Biochemist: The target is a PRC-barrel domain-containing protein from Tersicoccus, or possibly one domain of it: MSPDIRIDSLLGRTVLDEAGEKVGKIGQVYLDNENGAPTWVTVKTRGKHAFVPIGLLGHTDDGATVPFSAEVLKDSPEVDVAKDLNRGREDVLYRYYGVTREQADQRASEAGHRYVRPGADDGDSLR

The starting antibody Fv is: VH: EVQLQQSGTVLARPGASVKMSCEASGYTFTDHAMHWLKKRPGQGLEWIGTINIEKGKTSYNQRFKGKAKLTAVTSTSTAYMELSSLTNEDSAVYYCTRPLIVDNNTAGFGYWGQGTTLTVSS VL: DIQMTQTTSSLSASLGDRVTISCRASQDVDNELTWYQQKPDGTVKLLIYYASNLASGVPSRFSGSGSGTDYSLTISNLEQEDVANYFCQQDEESPATFGGGTKLEIK

A model of the two together, with the target as the first chain:
């Protein structure tokens, strides 16, 4: 069973590719306006903030993982971190990563990761 | 105690290939990636690449794609690096390294083998 | 690739001295900076991670400082066992890259 993952523990966390090469670190976590669940992270790499769906993020003892290279993050669609992520920009990003929202959600569900807010009890866990 | 034991010194001719080994002990071999580094005299170390031991996935520095091939055998807890089409530029000391982990994050190369010296001469 | 420069290739000092070894990155590495010690017998030890955090088992006379592009390793109260090559490494951006090293000798 995977331990709960505190949302604030994601900030600054090392991001690795599946081979174990460091590709960046998490800068920001975006939450769903309706249910507060994490939806996207930014990965800071080469002075860029690349948006990654939370569902593609894995977790190991060595760090968080993504199923692609640093070059994929570098080449990802530009989105201003100061602006809200709208449906159109999300759709562009999903298309770039070659997944649907449903596929990313299924991947996260199968991995068994449960995200919790700082100080929340188990009854308030997020996905 | 984590230990990485590398294979011995190699003398080789240009155009040949060499395969060197790194045997790990003191931890669960599949839990951590293995990295390889190159050190030439008078130069800084160069990162060659990494292998995820459990899944066998590799990532390489672009400079070493086609030169280096990383593999591992989990039953013997041994990582390998093969260098092909050797030239004098491949003469170096090669290290295997494992990351230091602090709070479930990689924090640099915490554990090092003793190095394998490769000399390529005509 | 980010270039790491250690302009001082060798340094001589006396026992008990305080020495500072510098490392400069070609661009901001956001404290993703590690210091290593390689002894004459070839063994390598990680000293400092994330620019300023002392690794477990490393004597407190070692310290790291700096930010952005400029980083330093300081050794206080120099001891004979500190004779080694000291080099920095960034991993803000792949590939990880290393400084050329600074060899420390005791007079």
């Amino acid at each position: 069973m995977s331990p709960d993952i505190r949302i604030d523990s994601l900030l600054g966390r090392t991001v690795l590719d599946e081979a174990g090469e460091k590709v960046g670190k998490i800068g920001q976590v975006y939450l769903d306006n309706e249910n507060g669940a994490p939806t996207w992270v930014t990965v800071k790499t080469r002075g860029k903030h690349a948006f990654v769906p939370i569902g593609l993020l894995g977790h190991t003892d060595d760090g968080a993982t993504v199923p692609f290279s640093a070059e994929v993050l570098k080449d990802s669609p530009e989105v201003d971190v100061a602006k809200d992520l709208n449906r159109g920009r999300e759709d562009v990003l999903y298309r770039y990563y070659g997944v649907t929202r449903e596929q990313a959600d299924q991947r996260a569900s199968e991995a068994g990761h449960r995200y919790v807010r700082p100080g929340a009890d188990d009854g308030d866990s997020l996905r | 105690e984590v230990q990485l034991q590398q294979s011995g010194t190699v003398l080789a001719r240009p155009g040949a290939s060499v395969k060197m080994s790194c045997e790990a002990s003191g931890y669960t071999f599949t839990d951590h990636a293995m990295h390889w580094l190159k050190k030439r005299p008078g130069q800084g170390l160069e990162w060659i690449g990494t292998i995820n031991i459990e899944k066998g996935k590799t990532s390489y520095n672009q400079r070493f794609k086609g030169k280096a091939k990383l593999t591992a055998v989990t039953s013997t807890s041994t990582a390998y690096m093969e260098l092909s089409s050797l030239t004098n530029e491949d003469s170096a000391v090669y290290y295997c390294t494992r990351p230091l982990i602090v709070d479930n994050n990689t924090a640099g190369f915490g554990y090092w083998g003793q190095g394998t010296t490769l000399t390529v001469s005509s | 690739d980010i270039q790491m420069t250690q302009t001082t290739s060798s340094l001589s000092a006396s026992l008990g001295d305080r020495v500072t070894i510098s490392c400069r990155a070609s661009q901001d590495v956001d404290n993703e900076l590690t210091w290593y010690q390689q002894k004459p017998d070839g063994t390598v030890k990680l000293l400092i991670y994330y620019a300023s955090n002392l690794a477990s088992g490393v004597p407190s006379r070692f310290s790291g400082s700096g930010s952005g592009t400029d980083y330093s390793l300081t050794i206080s109260n120099l001891e004979q066992e500190d004779v080694a090559n000291y080099f920095c490494q960034q991993d803000e951006e792949s590939p990880a890259t290393f400084g050329g090293g600074t060899k420390l000798e005791i007079k």

Structural biologist: All structures and outcomes here are computed predictions, untested by experiment.

Biochemist: Numbering each chain sequentially, what does heavy-chain H32N do?

Structural biologist: Predicted affinity is about the same. His32, in CDR-H1, hydrogen bonds to the target's Asp62, and Asn reaches both Asp61 and Asp62. The backbone of heavy-chain Ala33 also bonds to Asp62, while heavy-chain Asn104 loses touch with Asp61. Either donor seems to suit this acidic loop. The starting design remains the template.

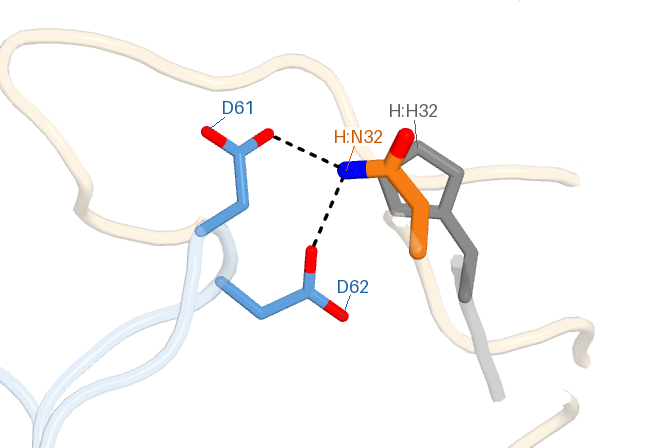
Heavy-chain H32N beside target Asp61 and Asp62, with the old side chain in gray, the new one in orange and target residues in blue. These views use one predicted model apiece and draw its polar contacts as dashes; the description keeps to bonds found in a majority of the models.

Biochemist: And light-chain S94H?

Structural biologist: It leaves predicted affinity essentially unchanged. Like Ser, His at this CDR-L3 position lies against the target's Glu21 and hydrogen bonds to it. However, heavy-chain Ser59 loses its own hold on Glu21, so the larger side chain may simply crowd out a neighbor. Ser94 stays.

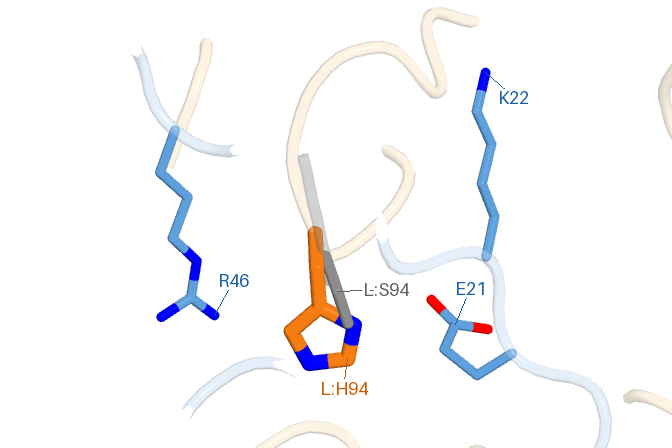
Light-chain S94H with target Glu21, Lys22 and Arg46.

Biochemist: What happens with heavy-chain N52F?

Structural biologist: Predicted affinity is lower. Asn52, in CDR-H2, hydrogen bonds to the backbone of the target's Glu18, and it both rests on the target's Ala19 and bonds with it backbone to backbone. The mutant cannot be placed reliably on the target, so its contacts are unknown. A phenyl ring has no hydrogen-bond donor, which plausibly matters here.

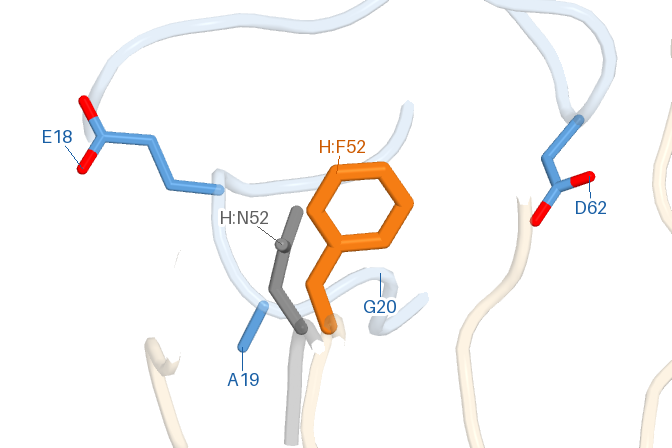
Heavy-chain N52F with target Glu18, Ala19, Gly20 and Asp62.

Biochemist: How about heavy-chain N52E at the same position?

Structural biologist: That mutant has much lower predicted affinity, and its binding geometry is also uncertain. Glu is polar, but its carboxylate cannot donate a hydrogen bond as the Asn amide can. It would also bring negative charge toward a target loop that already carries Asp17, Glu18 and Glu21, a likely further penalty.

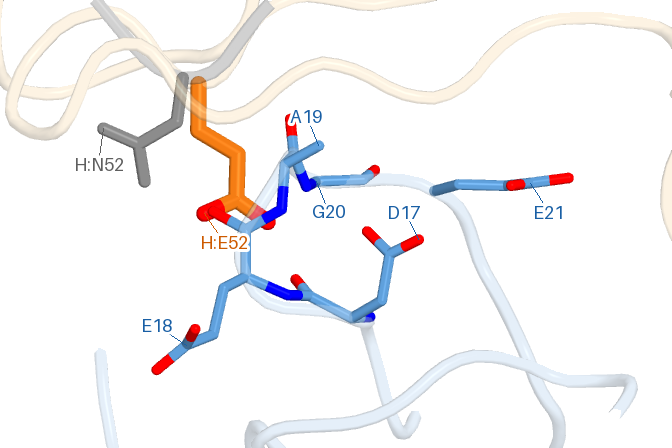
Heavy-chain N52E, laid onto the earlier design's pose, with target Asp17, Glu18, Ala19, Gly20 and Glu21.

Biochemist: What about heavy-chain P99F, in CDR-H3?

Structural biologist: Predicted affinity is higher. Pro99 has no consistent contact with the target, whereas Phe reaches its Asp62. Along the same loop, heavy-chain Asn105 gains a hydrogen bond to the target's Thr14, and heavy-chain Thr106 settles against that residue. In exchange, heavy-chain Asn104 and Thr106 lose backbone bonds to the target's Arg13 and Asp62, respectively, and heavy-chain Ser59 eases off the target's Glu21. The ring probably fills unused space, though removing Pro may also let the loop reseat. This mutant becomes the template.

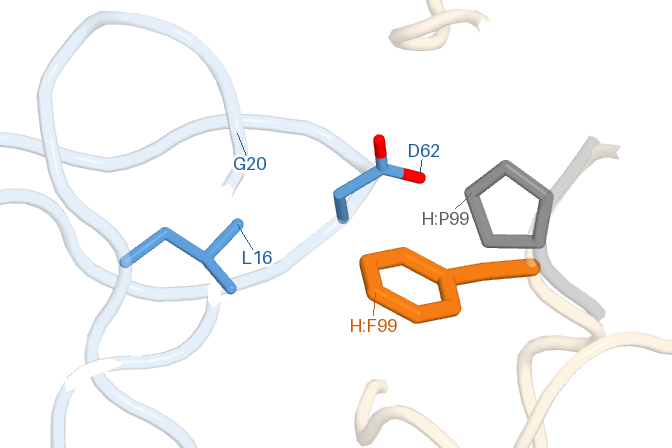
Heavy-chain P99F with target Leu16, Gly20 and Asp62.

Biochemist: On that template, what does heavy-chain N104Y give?

Structural biologist: There is no real change in predicted affinity. Asn104, in CDR-H3, now only grazes the target's Arg13, and Tyr lies against it. Aromatic rings often pair well with arginine, but this added contact brings no evident benefit, so Asn is retained.

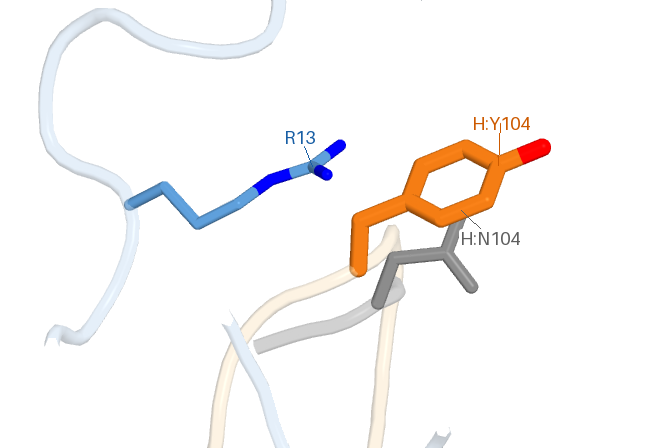
Heavy-chain N104Y with target Arg13.

Biochemist: Back in CDR-H2, how does heavy-chain N52L fare?

Structural biologist: Predicted affinity is far lower, with no dependable model of the complex. Leu is close to Asn in size and uncharged, so bulk or charge alone is unlikely to explain the results here. Phe, Glu and Leu all lack a side-chain donor, which suggests that the Asn bond to the target's Glu18 backbone is important.

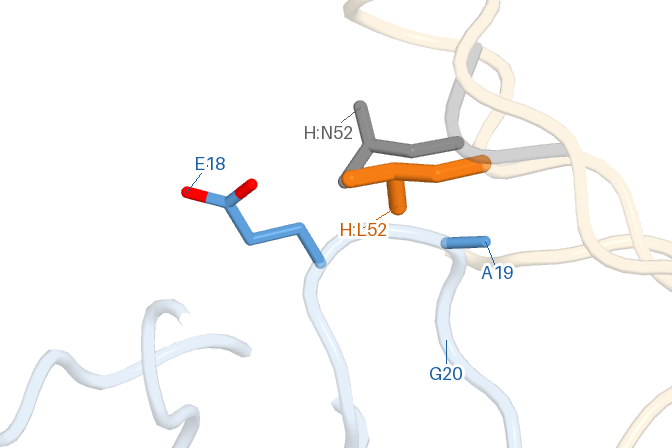
Heavy-chain N52L with target Glu18, Ala19 and Gly20.

Biochemist: And heavy-chain T106P?

Structural biologist: This mutation gives higher predicted affinity. Thr106, in CDR-H3, touches the target's Thr14 and hydrogen bonds to the backbone of its Asp62. Pro keeps only the Thr14 contact, and heavy-chain Asn105 also loses a hydrogen bond to Thr14. But heavy-chain Phe99 now reaches the target's Leu16, heavy-chain Ser59 returns to the target's Glu21, and light-chain Asp30 forms a salt bridge with the target's Lys25. Pro restricts the backbone, so it may hold the loop in a shape that seats the whole Fv better. The template now carries heavy-chain P99F+T106P.

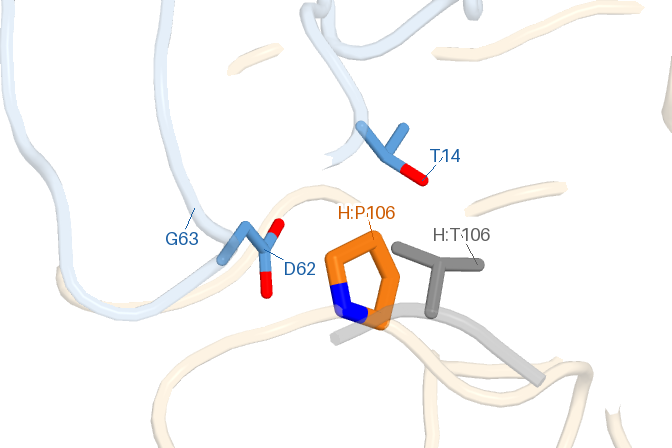
Heavy-chain T106P with target Thr14, Asp62 and Gly63.

Biochemist: What is the effect of heavy-chain I101K?

Structural biologist: Predicted affinity is much lower. Ile101, in CDR-H3, rests against the target's Asp62. Lys instead lies along the target's Asp61 and forms a salt bridge with it. Heavy-chain Asn105 picks up a bond to the backbone of the target's Gly12, but heavy-chain Phe99 comes away from the target's Leu16. An exposed salt bridge apparently cannot replace the fit of a branched, nonpolar side chain, even beside an acidic loop.

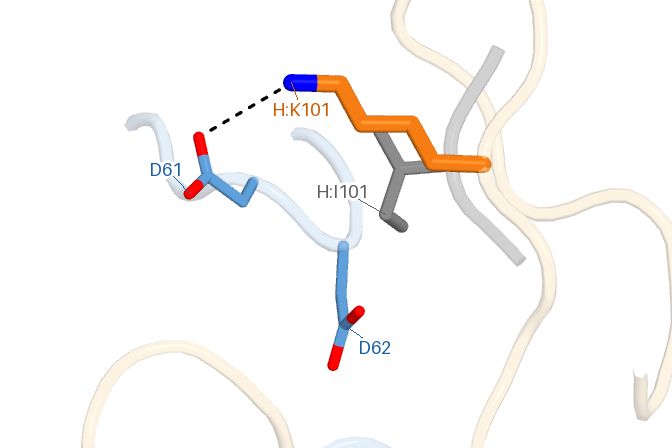
Heavy-chain I101K with target Asp61 and Asp62.

Biochemist: What does light-chain E92R do?

Structural biologist: It comes out lower in predicted affinity. Glu92, in CDR-L3, only brushes the target's Lys22 and Lys25, while Arg hydrogen bonds to the backbone of the target's Thr45. Meanwhile the target's Lys25 loses its salt bridge with light-chain Asp30, and its Leu16 and Glu21 lose packing from heavy-chain Phe99 and Ser59. This side of the target is basic, so Glu probably helps through its charge even with little direct contact, whereas Arg would be repelled.

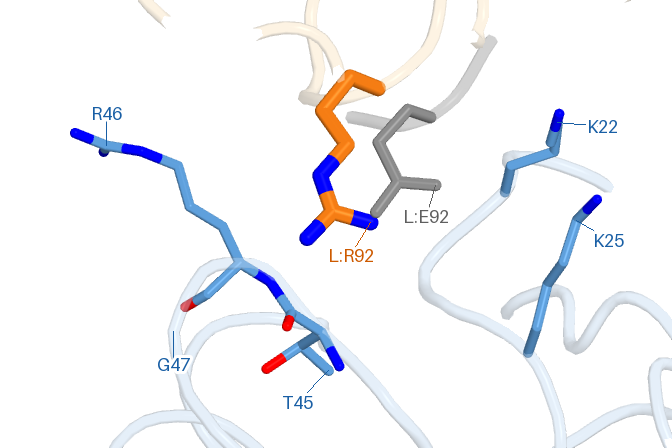
Light-chain E92R with target Lys22, Lys25, Thr45, Arg46 and Gly47.

Biochemist: And heavy-chain N105G?

Structural biologist: Predicted affinity ends up far lower. Asn105, in CDR-H3, lies against the target's Arg13 and hydrogen bonds to the backbone of its Thr14. Gly makes only glancing contact with the target's Thr14 and Asp62. Heavy-chain Asn104 gains a backbone bond with Thr14, but heavy-chain Phe99 leaves the target's Leu16, and light-chain Asp30 and Asp91 lose bonds to the target's Lys25 and Lys22, respectively. Gly likely both removes an anchor on this strand and loosens the loop.

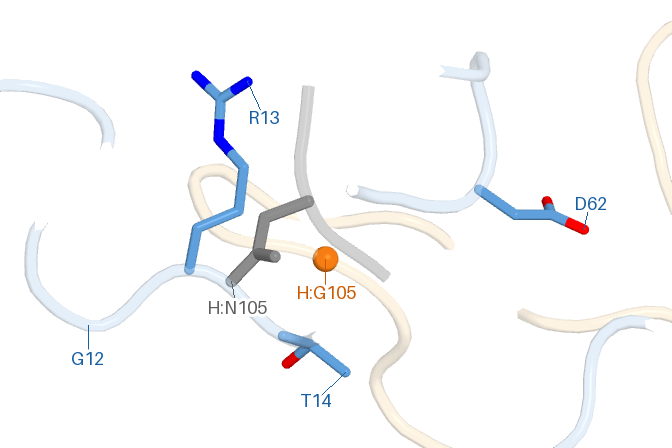
Heavy-chain N105G with target Gly12, Arg13, Thr14 and Asp62.

Biochemist: How does heavy-chain T50E compare with the template?

Structural biologist: Its predicted affinity is much lower. Thr50, in CDR-H2, hydrogen bonds to the backbone of the target's Ala19 and fits against the stretch from Ala19 through Gly20 to Glu21. The mutant yields no trustworthy pose, but I would infer that Glu is too long for this close fit and puts like charge beside Glu21.

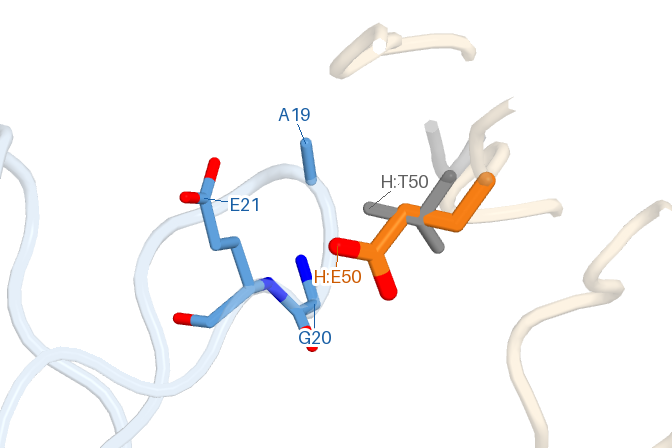
Heavy-chain T50E with target Ala19, Gly20 and Glu21.

Biochemist: What about light-chain Y50W?

Structural biologist: Predicted affinity holds about level. Tyr50, in CDR-L2, hardly reaches the target's Lys25, and Trp makes no lasting contact at all. The position appears too peripheral for a larger ring to matter, and the template keeps Tyr.

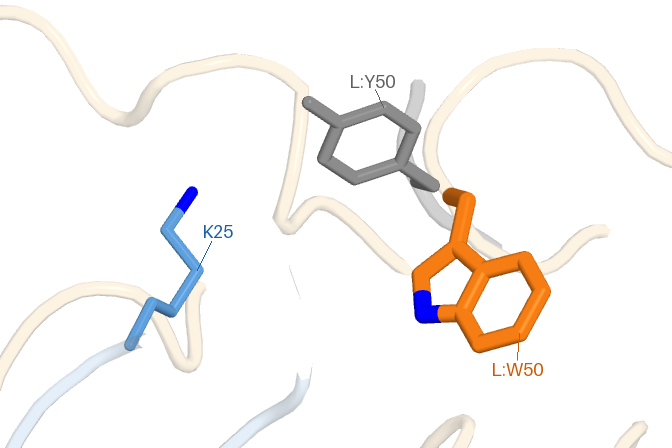
Light-chain Y50W with target Lys25.

Biochemist: And heavy-chain D31S?

Structural biologist: Predicted affinity is much the same. Asp31, in CDR-H1, sits against the target's Asp61, like charge beside like charge. Ser keeps the contact, removes that repulsion and adds a hydrogen bond. The contacts don't explain why this brings no gain, and Asp31 stays.

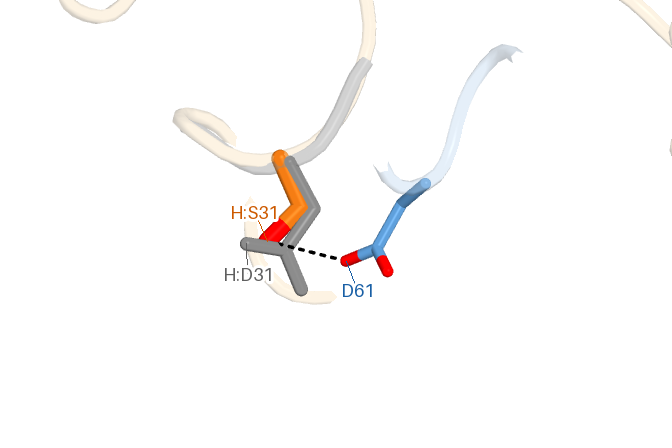
Heavy-chain D31S with target Asp61.

Biochemist: What happens with heavy-chain P106L?

Structural biologist: Predicted affinity is lower. Pro106 touches only the target's Thr14. Leu keeps that contact, adds a backbone hydrogen bond to it and reaches the target's Lys22. Yet heavy-chain Ser59, Phe99 and Asn105 lose their packing against the target's Glu21, Leu16 and Arg13, respectively. Both Thr and Leu make more contacts of their own than Pro and rank below it, which supports the idea that this position works through loop shape.

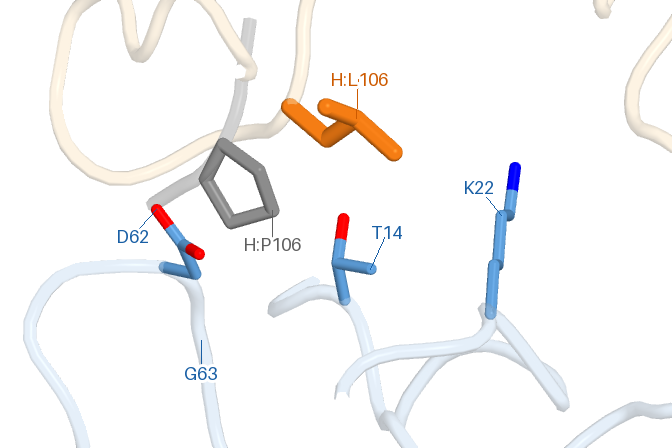
Heavy-chain P106L with target Thr14, Lys22, Asp62 and Gly63.

Biochemist: Which design is best overall?

Structural biologist: The one with heavy-chain P99F+T106P. Its predicted affinity is much higher than the starting design's, although its interface is modelled with only moderate confidence. Its sequence is: VH: EVQLQQSGTVLARPGASVKMSCEASGYTFTDHAMHWLKKRPGQGLEWIGTINIEKGKTSYNQRFKGKAKLTAVTSTSTAYMELSSLTNEDSAVYYCTRFLIVDNNPAGFGYWGQGTTLTVSS VL: DIQMTQTTSSLSASLGDRVTISCRASQDVDNELTWYQQKPDGTVKLLIYYASNLASGVPSRFSGSGSGTDYSLTISNLEQEDVANYFCQQDEESPATFGGGTKLEIK

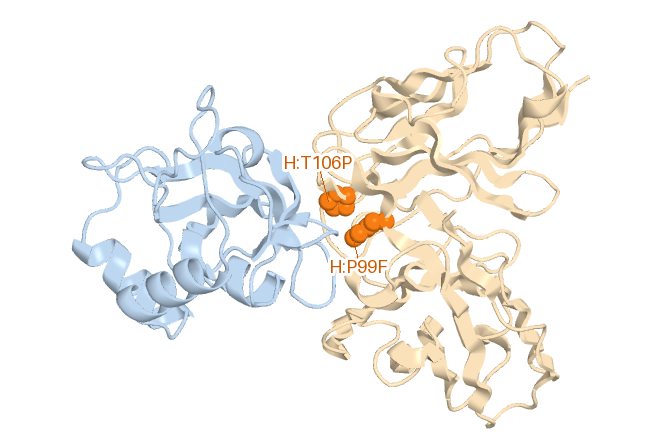
The whole final complex, with the target in pale blue, the binder in pale orange and the side chains that differ from the start as orange spheres.

Biochemist: So what does this target want from a binder?

Structural biologist: The predictions favor small hydrogen-bond donors against the target's loop from Glu18 to Glu21. Heavy-chain Thr50 and Asn52 bond to its backbone and appear central to the interface. Heavy-chain Trp47, Lys57 and Ser59 and light-chain Ser94 add contacts around that loop.

In CDR-H3, they favor an aromatic ring at 99 against the target's Leu16 and Asp62, a branched nonpolar side chain at 101, Asn at 105 to hold the strand bearing the target's Arg13 and Thr14, and a compact, rigid Pro at 106. On the light chain, the modelled interface pairs acidic residues, Asp30, Glu32, Asp91, Glu92 and Glu93, with the target's basic patch of Lys22, Lys25, Lys44 and Arg46, though only position 92 is probed by mutation. Heavy-chain 31, 32 and 104 and light-chain 50 and 94 tolerate the substitutions tried, without gain.

The predictions argue against Glu at heavy-chain 50 or 52, hydrophobic replacements for heavy-chain Asn52, Gly at heavy-chain 105, and positive charge at heavy-chain 101 or light-chain 92. They also suggest avoiding a new local bond that comes at the cost of the fit across the rest of the interface.